# Editing a minibinder against a PepSY domain-containing protein

The target is a PepSY domain-containing protein from unclassified Nitrososphaerota.

Target sequence: MVARGTIEATQAEEIAIKFLRQHYSVIKAEKSVLGDGERVWMIDVLASSFDNQKKIEVKVNARTGMIVEWH

Starting binder: SRRRILRRIREARGAPRRDRIAALRDIKAAVAAMNDDSMDAHPLLLNLDALIGFLEENSGPGGVSPDESAELVSELIEPSKNFLFAQ

Backbone model:
Amino acid sequence: MVARGTIEATQAEEIAIKFLRQHYSVIKAEKSVLGDGERVWMIDVLASSFDNQKKIEVKVNARTGMIVEWH
Amino acid sequence: SRRRILRRIREARGAPRRDRIAALRDIKAAVAAMNDDSMDAHPLLLNLDALIGFLEENSGPGGVSPDESAELVSELIEPSKNFLFAQ
């Protein structure tokens, strides 16, 4: 049996941006790292609202695309 | 209610494999129909879509096992609590 593949970095970035766009108007993915034994995409996002900038890390399940953690 | 949604997610974890996707779709429809400002419905709907889509593509022969499918639903529980009870 062939193991299930992981989603691509660009897919994980799109998921993270879609999640954050509900709260921020300007969003840019800065870094995407496949971690936790290739199980979790760790997406660093620069997000802006009302001239404030914040870096947010979003963790996305690499198989399903579920958002599992963010801060 | 929000508590009922979380209960239904837990119940979908234990549901027979054949019924699991339909249960998740019903939960998605219920969340989408709720107009409750105290919860963060959008990321919950994104997660439900992601899991439903994955299971629809991966539950046939050669796909994920029933135990693996249940574990993926279990992974949905903690984020869902955070979105449902955004306090």

Every structure and outcome here comes from computation, not from laboratory measurement.

## 1. P43→M and L76→E

Binder P43, in helix 3, rests on target F19, and binder L76, in helix 4, on target M66. If we make P43→M and L76→E, do we lose affinity?

Result: No, we gain predicted affinity, and this mutant becomes the parent for further edits. M43 reaches target I67 as well as F19, while E76 still meets target M66. The pose shifts: binder M39 settles against target F19, L20 and H23, and helix 4 gives up contacts with target N61, T64 and W70. Better hydrophobic packing around F19 may explain the gain, though neither edit is tested alone here.

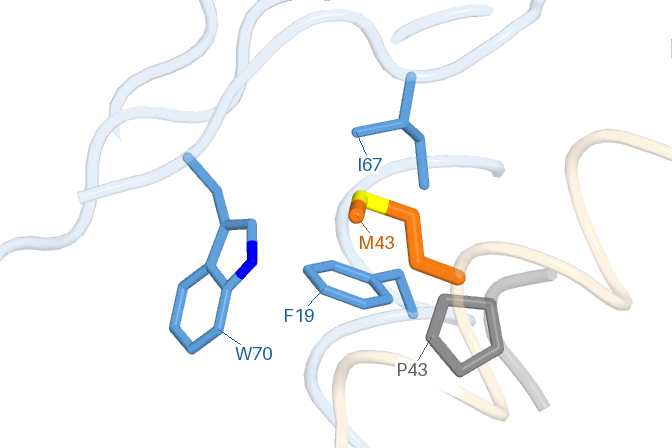
P43→M near target F19, I67 and W70, with the old side chain gray, the new one orange and target residues blue. The close-ups each come from a single predicted structure, whose polar contacts are dashed; the description keeps to bonds found in a majority of the models.

## 2. H42→Y, L51→W and F54→E

In binder helix 3, H42 hydrogen-bonds to target Q22, L51 grazes target M66, and F54 lies against target R63 and T64. Do H42→Y, L51→W and F54→E make a weaker binder?

Result: Yes, a far weaker one is predicted, so the parent stays. Y42 touches target F19 and Q22 without the hydrogen bond, and neither W51 nor E54 holds a lasting contact. Lost aromatic packing at position 54 is one plausible cause among several.

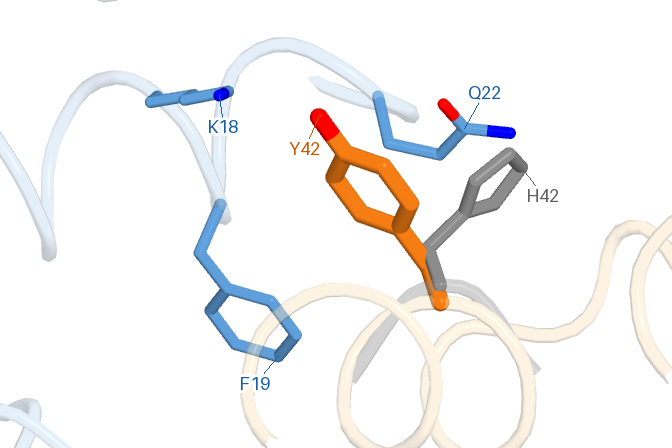
H42→Y beside target K18, F19 and Q22.

## 3. A50→S

Binder A50, in helix 3, sits against target loop residues G65 and M66. Would you keep the A50→S mutant or drop it?

Result: Either way; predicted binding hardly shifts, and the parent is retained. Serine preserves both contacts and hydrogen-bonds to the target G65 backbone. The cost of taking its hydroxyl out of water may offset that bond.

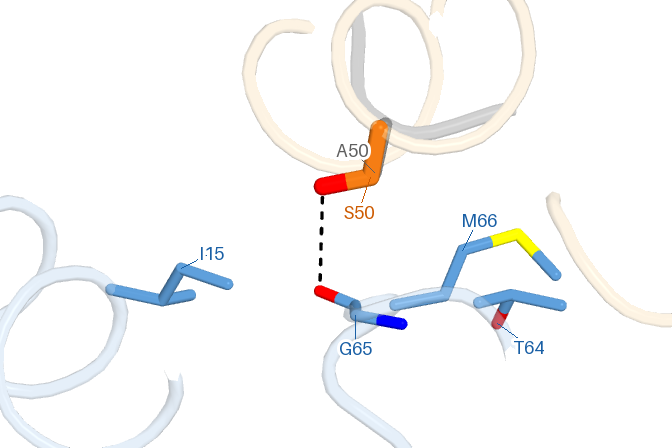
A50→S with target I15, T64, G65 and M66.

## 4. M39→V and E68→D

Binder M39, in helix 3, nestles among target F19, L20, Q22, H23 and W70. Binder E68, in helix 4, forms a salt bridge with target R63. Briefly: M39→V with E68→D, and binding?

Result: The pair sharply impairs predicted binding and is discarded. D68 keeps the salt bridge, but V39 misses target L20 and Q22. Short, branched valine probably fills this site poorly, although the shorter acid could also contribute.

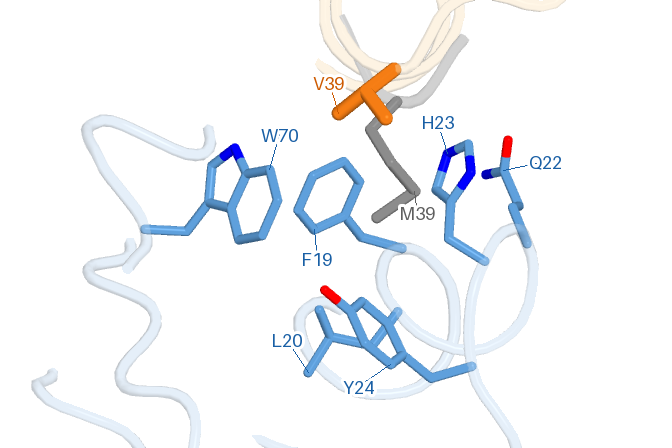
M39→V among target F19, L20, Q22, H23, Y24 and W70.

## 5. I21→K

Binder I21, in helix 2, has no stable contact with the target. Does I21→K impair binding?

Result: Yes, modelled binding is impaired, and the parent stands. Lysine makes no stable contact either, so the interface does not explain the loss. Replacing a hydrophobic side chain with a charged one might disturb the binder's own fold.

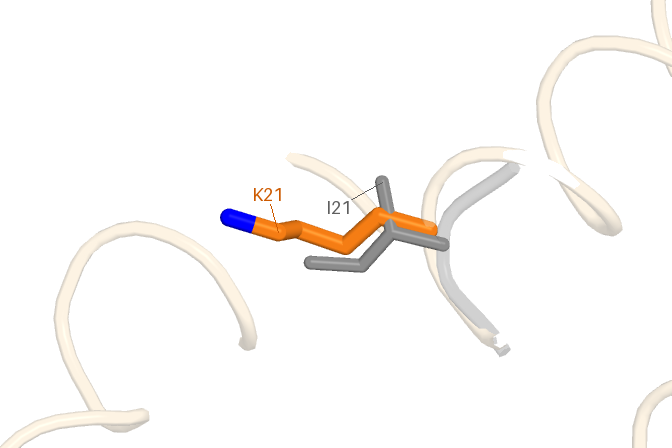
I21→K, with no target residue close enough to draw.

## 6. P66→A

Binder P66, in helix 4, does not engage the target. What does P66→A do to the interaction?

Result: Nothing notable; the predicted interaction holds, and the edit is not carried forward. Alanine also stays off the interface, suggesting that proline's rigid ring is dispensable here.

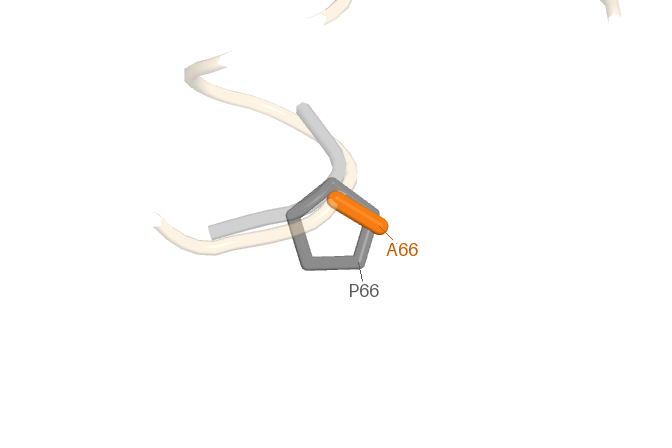
P66→A, with no target residue within drawing range.

## 7. I9→L, D37→N and S74→D

Binder I9 in helix 1, D37 in a loop and S74 in helix 4 all lack consistent target contacts. If we make I9→L, D37→N and S74→D, do we lose affinity?

Result: No, computed affinity is roughly kept, and the parent is unchanged. The N37 backbone hydrogen-bonds to target H23, while L9 and D74 remain uninvolved. A backbone bond need not depend on asparagine, and here it brings no evident benefit.

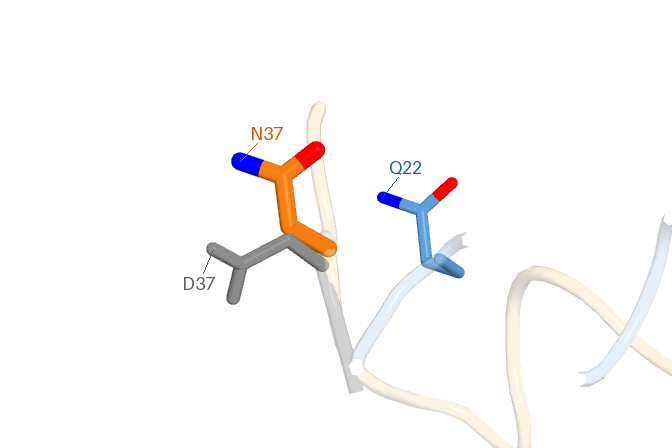
D37→N near target Q22.

## 8. A50→V, F54→M and E68→D

Binder A50 touches target G65 and M66, binder F54 covers target R63 and T64, and binder E68 pairs with that same arginine. Do A50→V, F54→M and E68→D weaken the binder?

Result: Yes, it is predicted to be much weaker, and the edits are dropped. V50 trades target G65 for T64, M54 keeps only T64, and D68 forms no salt bridge. Binder N47 and P79 also lose their packing against target I67 and V68, respectively. Valine may crowd the target loop just as the hold on R63 is lost, but the causes cannot be separated.

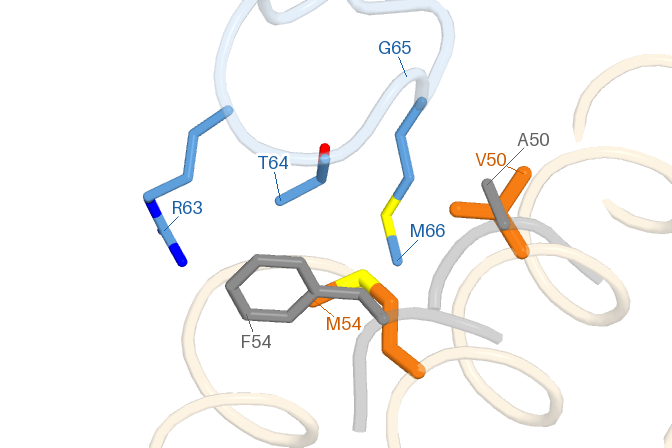
A50→V and F54→M against target R63, T64, G65 and M66.

## 9. M39→L, M43→F and L51→A

Binder M39 occupies the site around target F19, H23 and W70, M43 spans target F19 and I67, and L51 skims target M66. Would you keep or drop a mutant with M39→L, M43→F and L51→A?

Result: Drop it; predicted binding suffers badly. The binder cannot be placed reliably, so its new contacts are unknown. The flexible methionines may fit around target F19 in a way that branched leucine and rigid phenylalanine cannot.

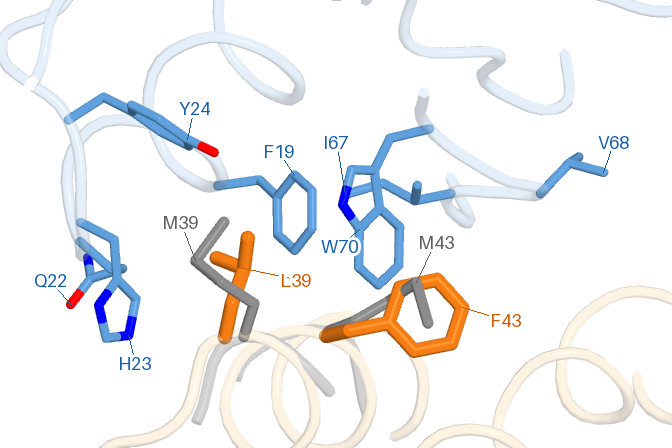
M39→L and M43→F with target residues including F19, H23, I67 and W70.

## 10. H42→A, A50→S and P79→A

Binder H42 hydrogen-bonds to target Q22, A50 meets target G65 and M66, and P79, in helix 4, leans on target V68. Briefly: H42→A, A50→S and P79→A, and binding?

Result: They improve predicted binding, making this the new parent. A42 still touches target Q22, S50 bonds to the target G65 backbone, and A79 brushes target I67 and V68. Binder E76 eases away from target M66.

A50→S alone is neutral in mutant 3, which points to the alanines or to the combination. Alanine favors helices, particularly compared with proline, so steadier binder helices are a plausible reason.

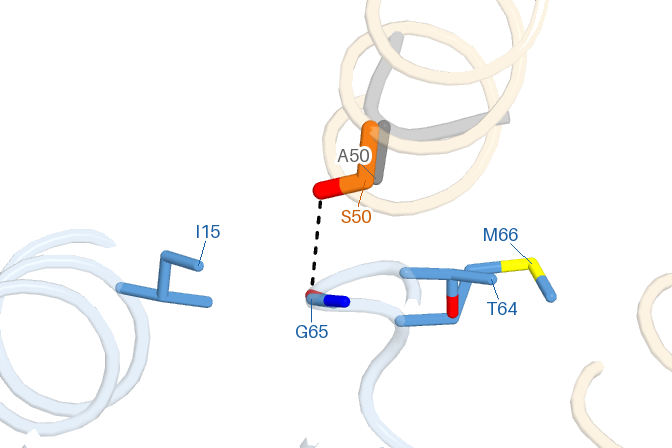
A50→S beside target I15, T64, G65 and M66.

## 11. E76→L

Binder E76, in helix 4, now makes only glancing contact with target M66. Does E76→L, a return to the starting residue, impair binding?

Result: No, it improves modelled binding, and the mutant becomes the parent. L76 packs against target M66, whose nonpolar side chain likely suits leucine better than a carboxylate. This suggests that mutant 1 gains despite its L76→E edit.

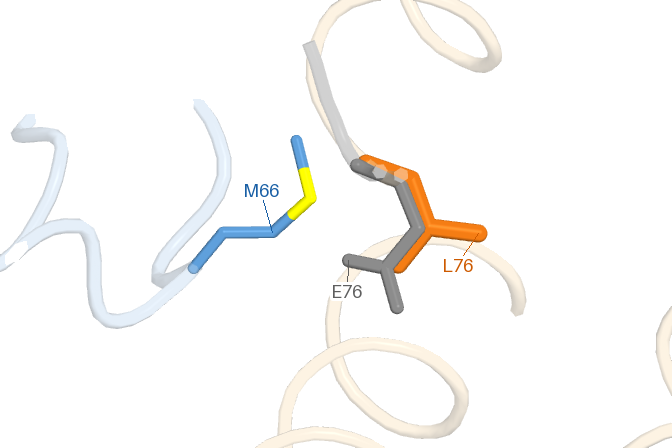
E76→L next to target M66.

## 12. F54→I

Binder F54 rests against target R63 and T64. What does F54→I do to the interaction?

Result: Little; the computed interaction holds, and the parent keeps F54. I54 touches target R4 and T64. Binder E75 gains a salt bridge with target R63, and binder L51 and A79 meet target M66, while binder N47 and S50 lose some packing. These shifts may cancel out, so an aromatic ring does not appear essential.

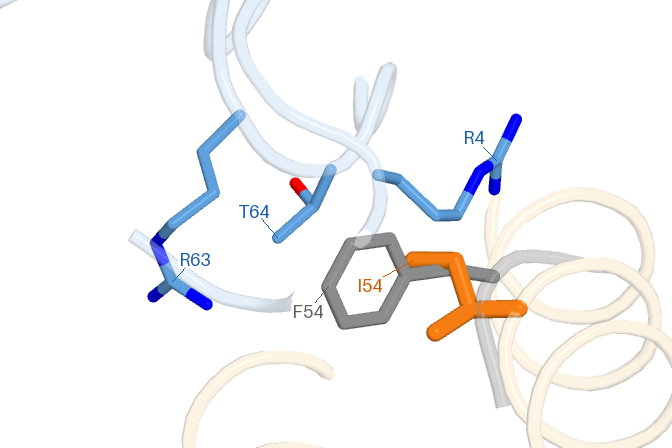
F54→I with target R4, R63 and T64.

## 13. N47→R and F54→L

Binder N47, in helix 3, lies against target M66 and I67 and hydrogen-bonds to the I67 backbone. Binder F54 contacts target R63 and T64. If we make N47→R and F54→L, do we lose affinity?

Result: Yes, predicted affinity falls steeply, so the parent stays. R47 retains the hydrogen bond but loses packing against target I67, and L54 touches only target T64. Since position 54 tolerates isoleucine, suspicion falls on the long, charged arginine, though leucine is not tested alone.

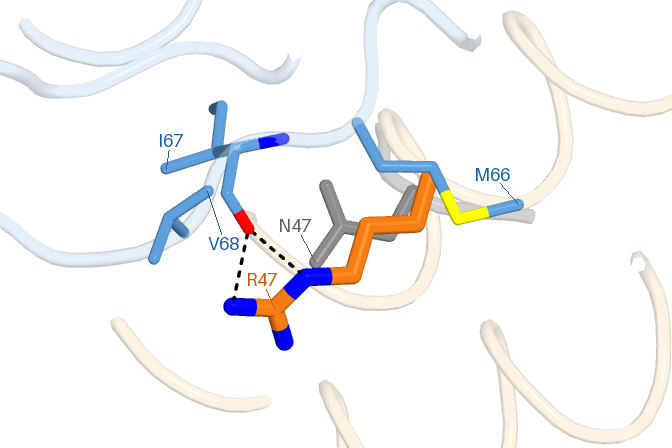
N47→R near target M66, I67 and V68.

## 14. N47→L, F54→L and E75→W

Binder N47 bonds to the target I67 backbone, F54 covers target R63 and T64, and E75, in helix 4, lightly touches target N61 and M66. Would N47→L, F54→L and E75→W give a weaker binder?

Result: Yes, a far weaker one by prediction, and it is set aside. No dependable bound arrangement emerges, so contacts cannot explain the result. Leucine's side chain cannot hydrogen-bond as asparagine's does, and the bulky tryptophan may add strain.

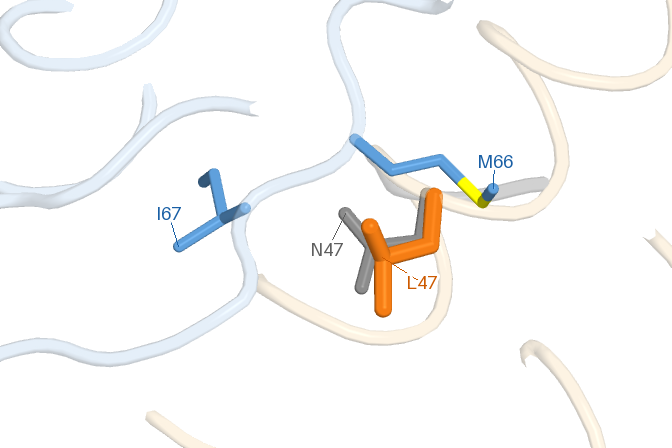
N47→L near target M66 and I67, with the mutant laid onto the parent's pose.

## 15. D37→F, N47→L and G62→A

The backbone of binder D37 now hydrogen-bonds to target H23, and binder N47 bonds to target I67. Binder G62, in a loop, has no regular target partner. Would you keep or drop D37→F, N47→L and G62→A?

Result: Drop them; binding is expected to suffer greatly. F37 preserves the backbone bond. L47 still lies against target M66 and I67 but loses its hydrogen bond, suggesting that packing alone is insufficient there. The two loop edits may share the blame.

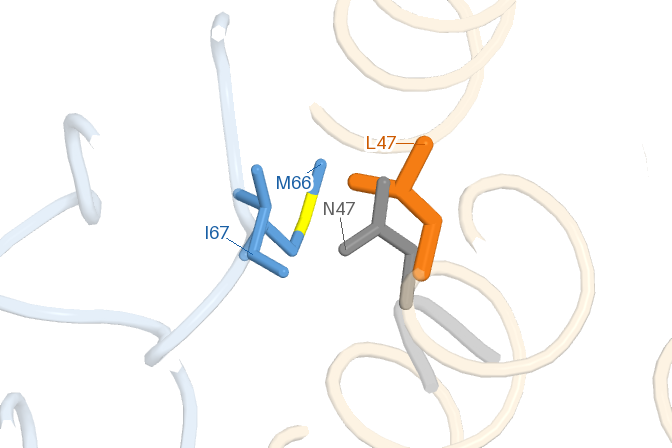
N47→L against target M66 and I67.

## 16. M39→I, N47→V and G62→F

Binder M39 contacts target F19, L20, Q22, H23 and W70, binder N47 bonds to target I67, and binder G62 is off the interface. Briefly: M39→I, N47→V and G62→F, and binding?

Result: They impair predicted binding and are not kept. I39 misses target L20 and Q22, just as valine does in mutant 4, and V47 packs without the hydrogen bond. Binder A42, L76 and A79 also lose contacts, while L51 and L72 gain them. Both the shorter reach and the missing bond probably matter.

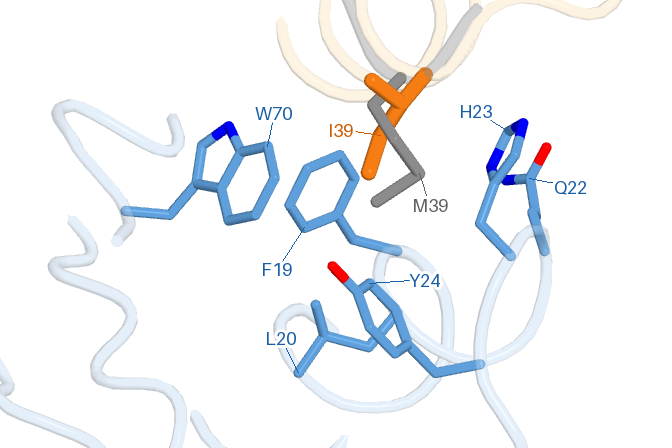
M39→I among target F19, L20, Q22, H23, Y24 and W70.

## What this target wants from a binder

The best design is mutant 11, predicted to bind far better than the start. It carries H42→A, P43→M, A50→S and P79→A, with L76 restored.

Final sequence: SRRRILRRIREARGAPRRDRIAALRDIKAAVAAMNDDSMDAAMLLLNLDSLIGFLEENSGPGGVSPDESAELVSELIEASKNFLFAQ

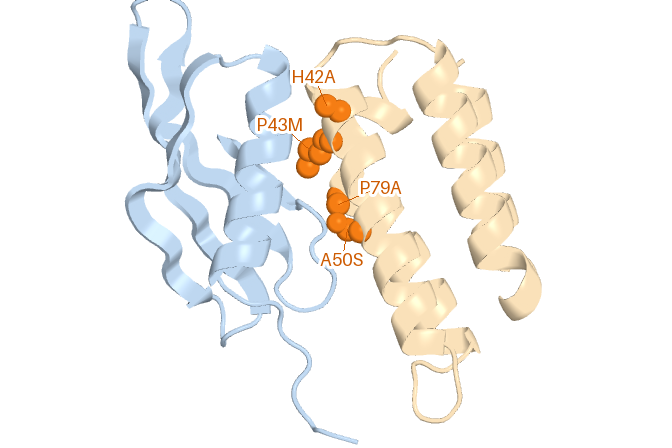
The final complex, with the target pale blue, the binder pale orange and side chains that differ from the start as orange spheres.

The predictions favor an interface carried mainly by binder helix 3. Long, flexible methionines at 39 and 43 surround target F19, with M39 reaching target L20, Q22, H23 and W70, and M43 reaching target I67 and V68. At binder 47, asparagine combines close packing with a hydrogen bond to the target I67 backbone. Small alanine or serine fits position 50 against target G65 and M66, and hydrophobic phenylalanine or isoleucine suits 54 beside target T64.

In binder helix 4, the predictions prefer leucine to glutamate at 76, facing target M66. They also favor alanine at 79, introduced together with A42 and S50.

They argue against lysine at binder 21, even though it lies outside the interface. Less certainly, because these edits come only in combinations, they disfavor branched side chains at 39, arginine or nonpolar replacements at 47, valine at 50 and glutamate at 54.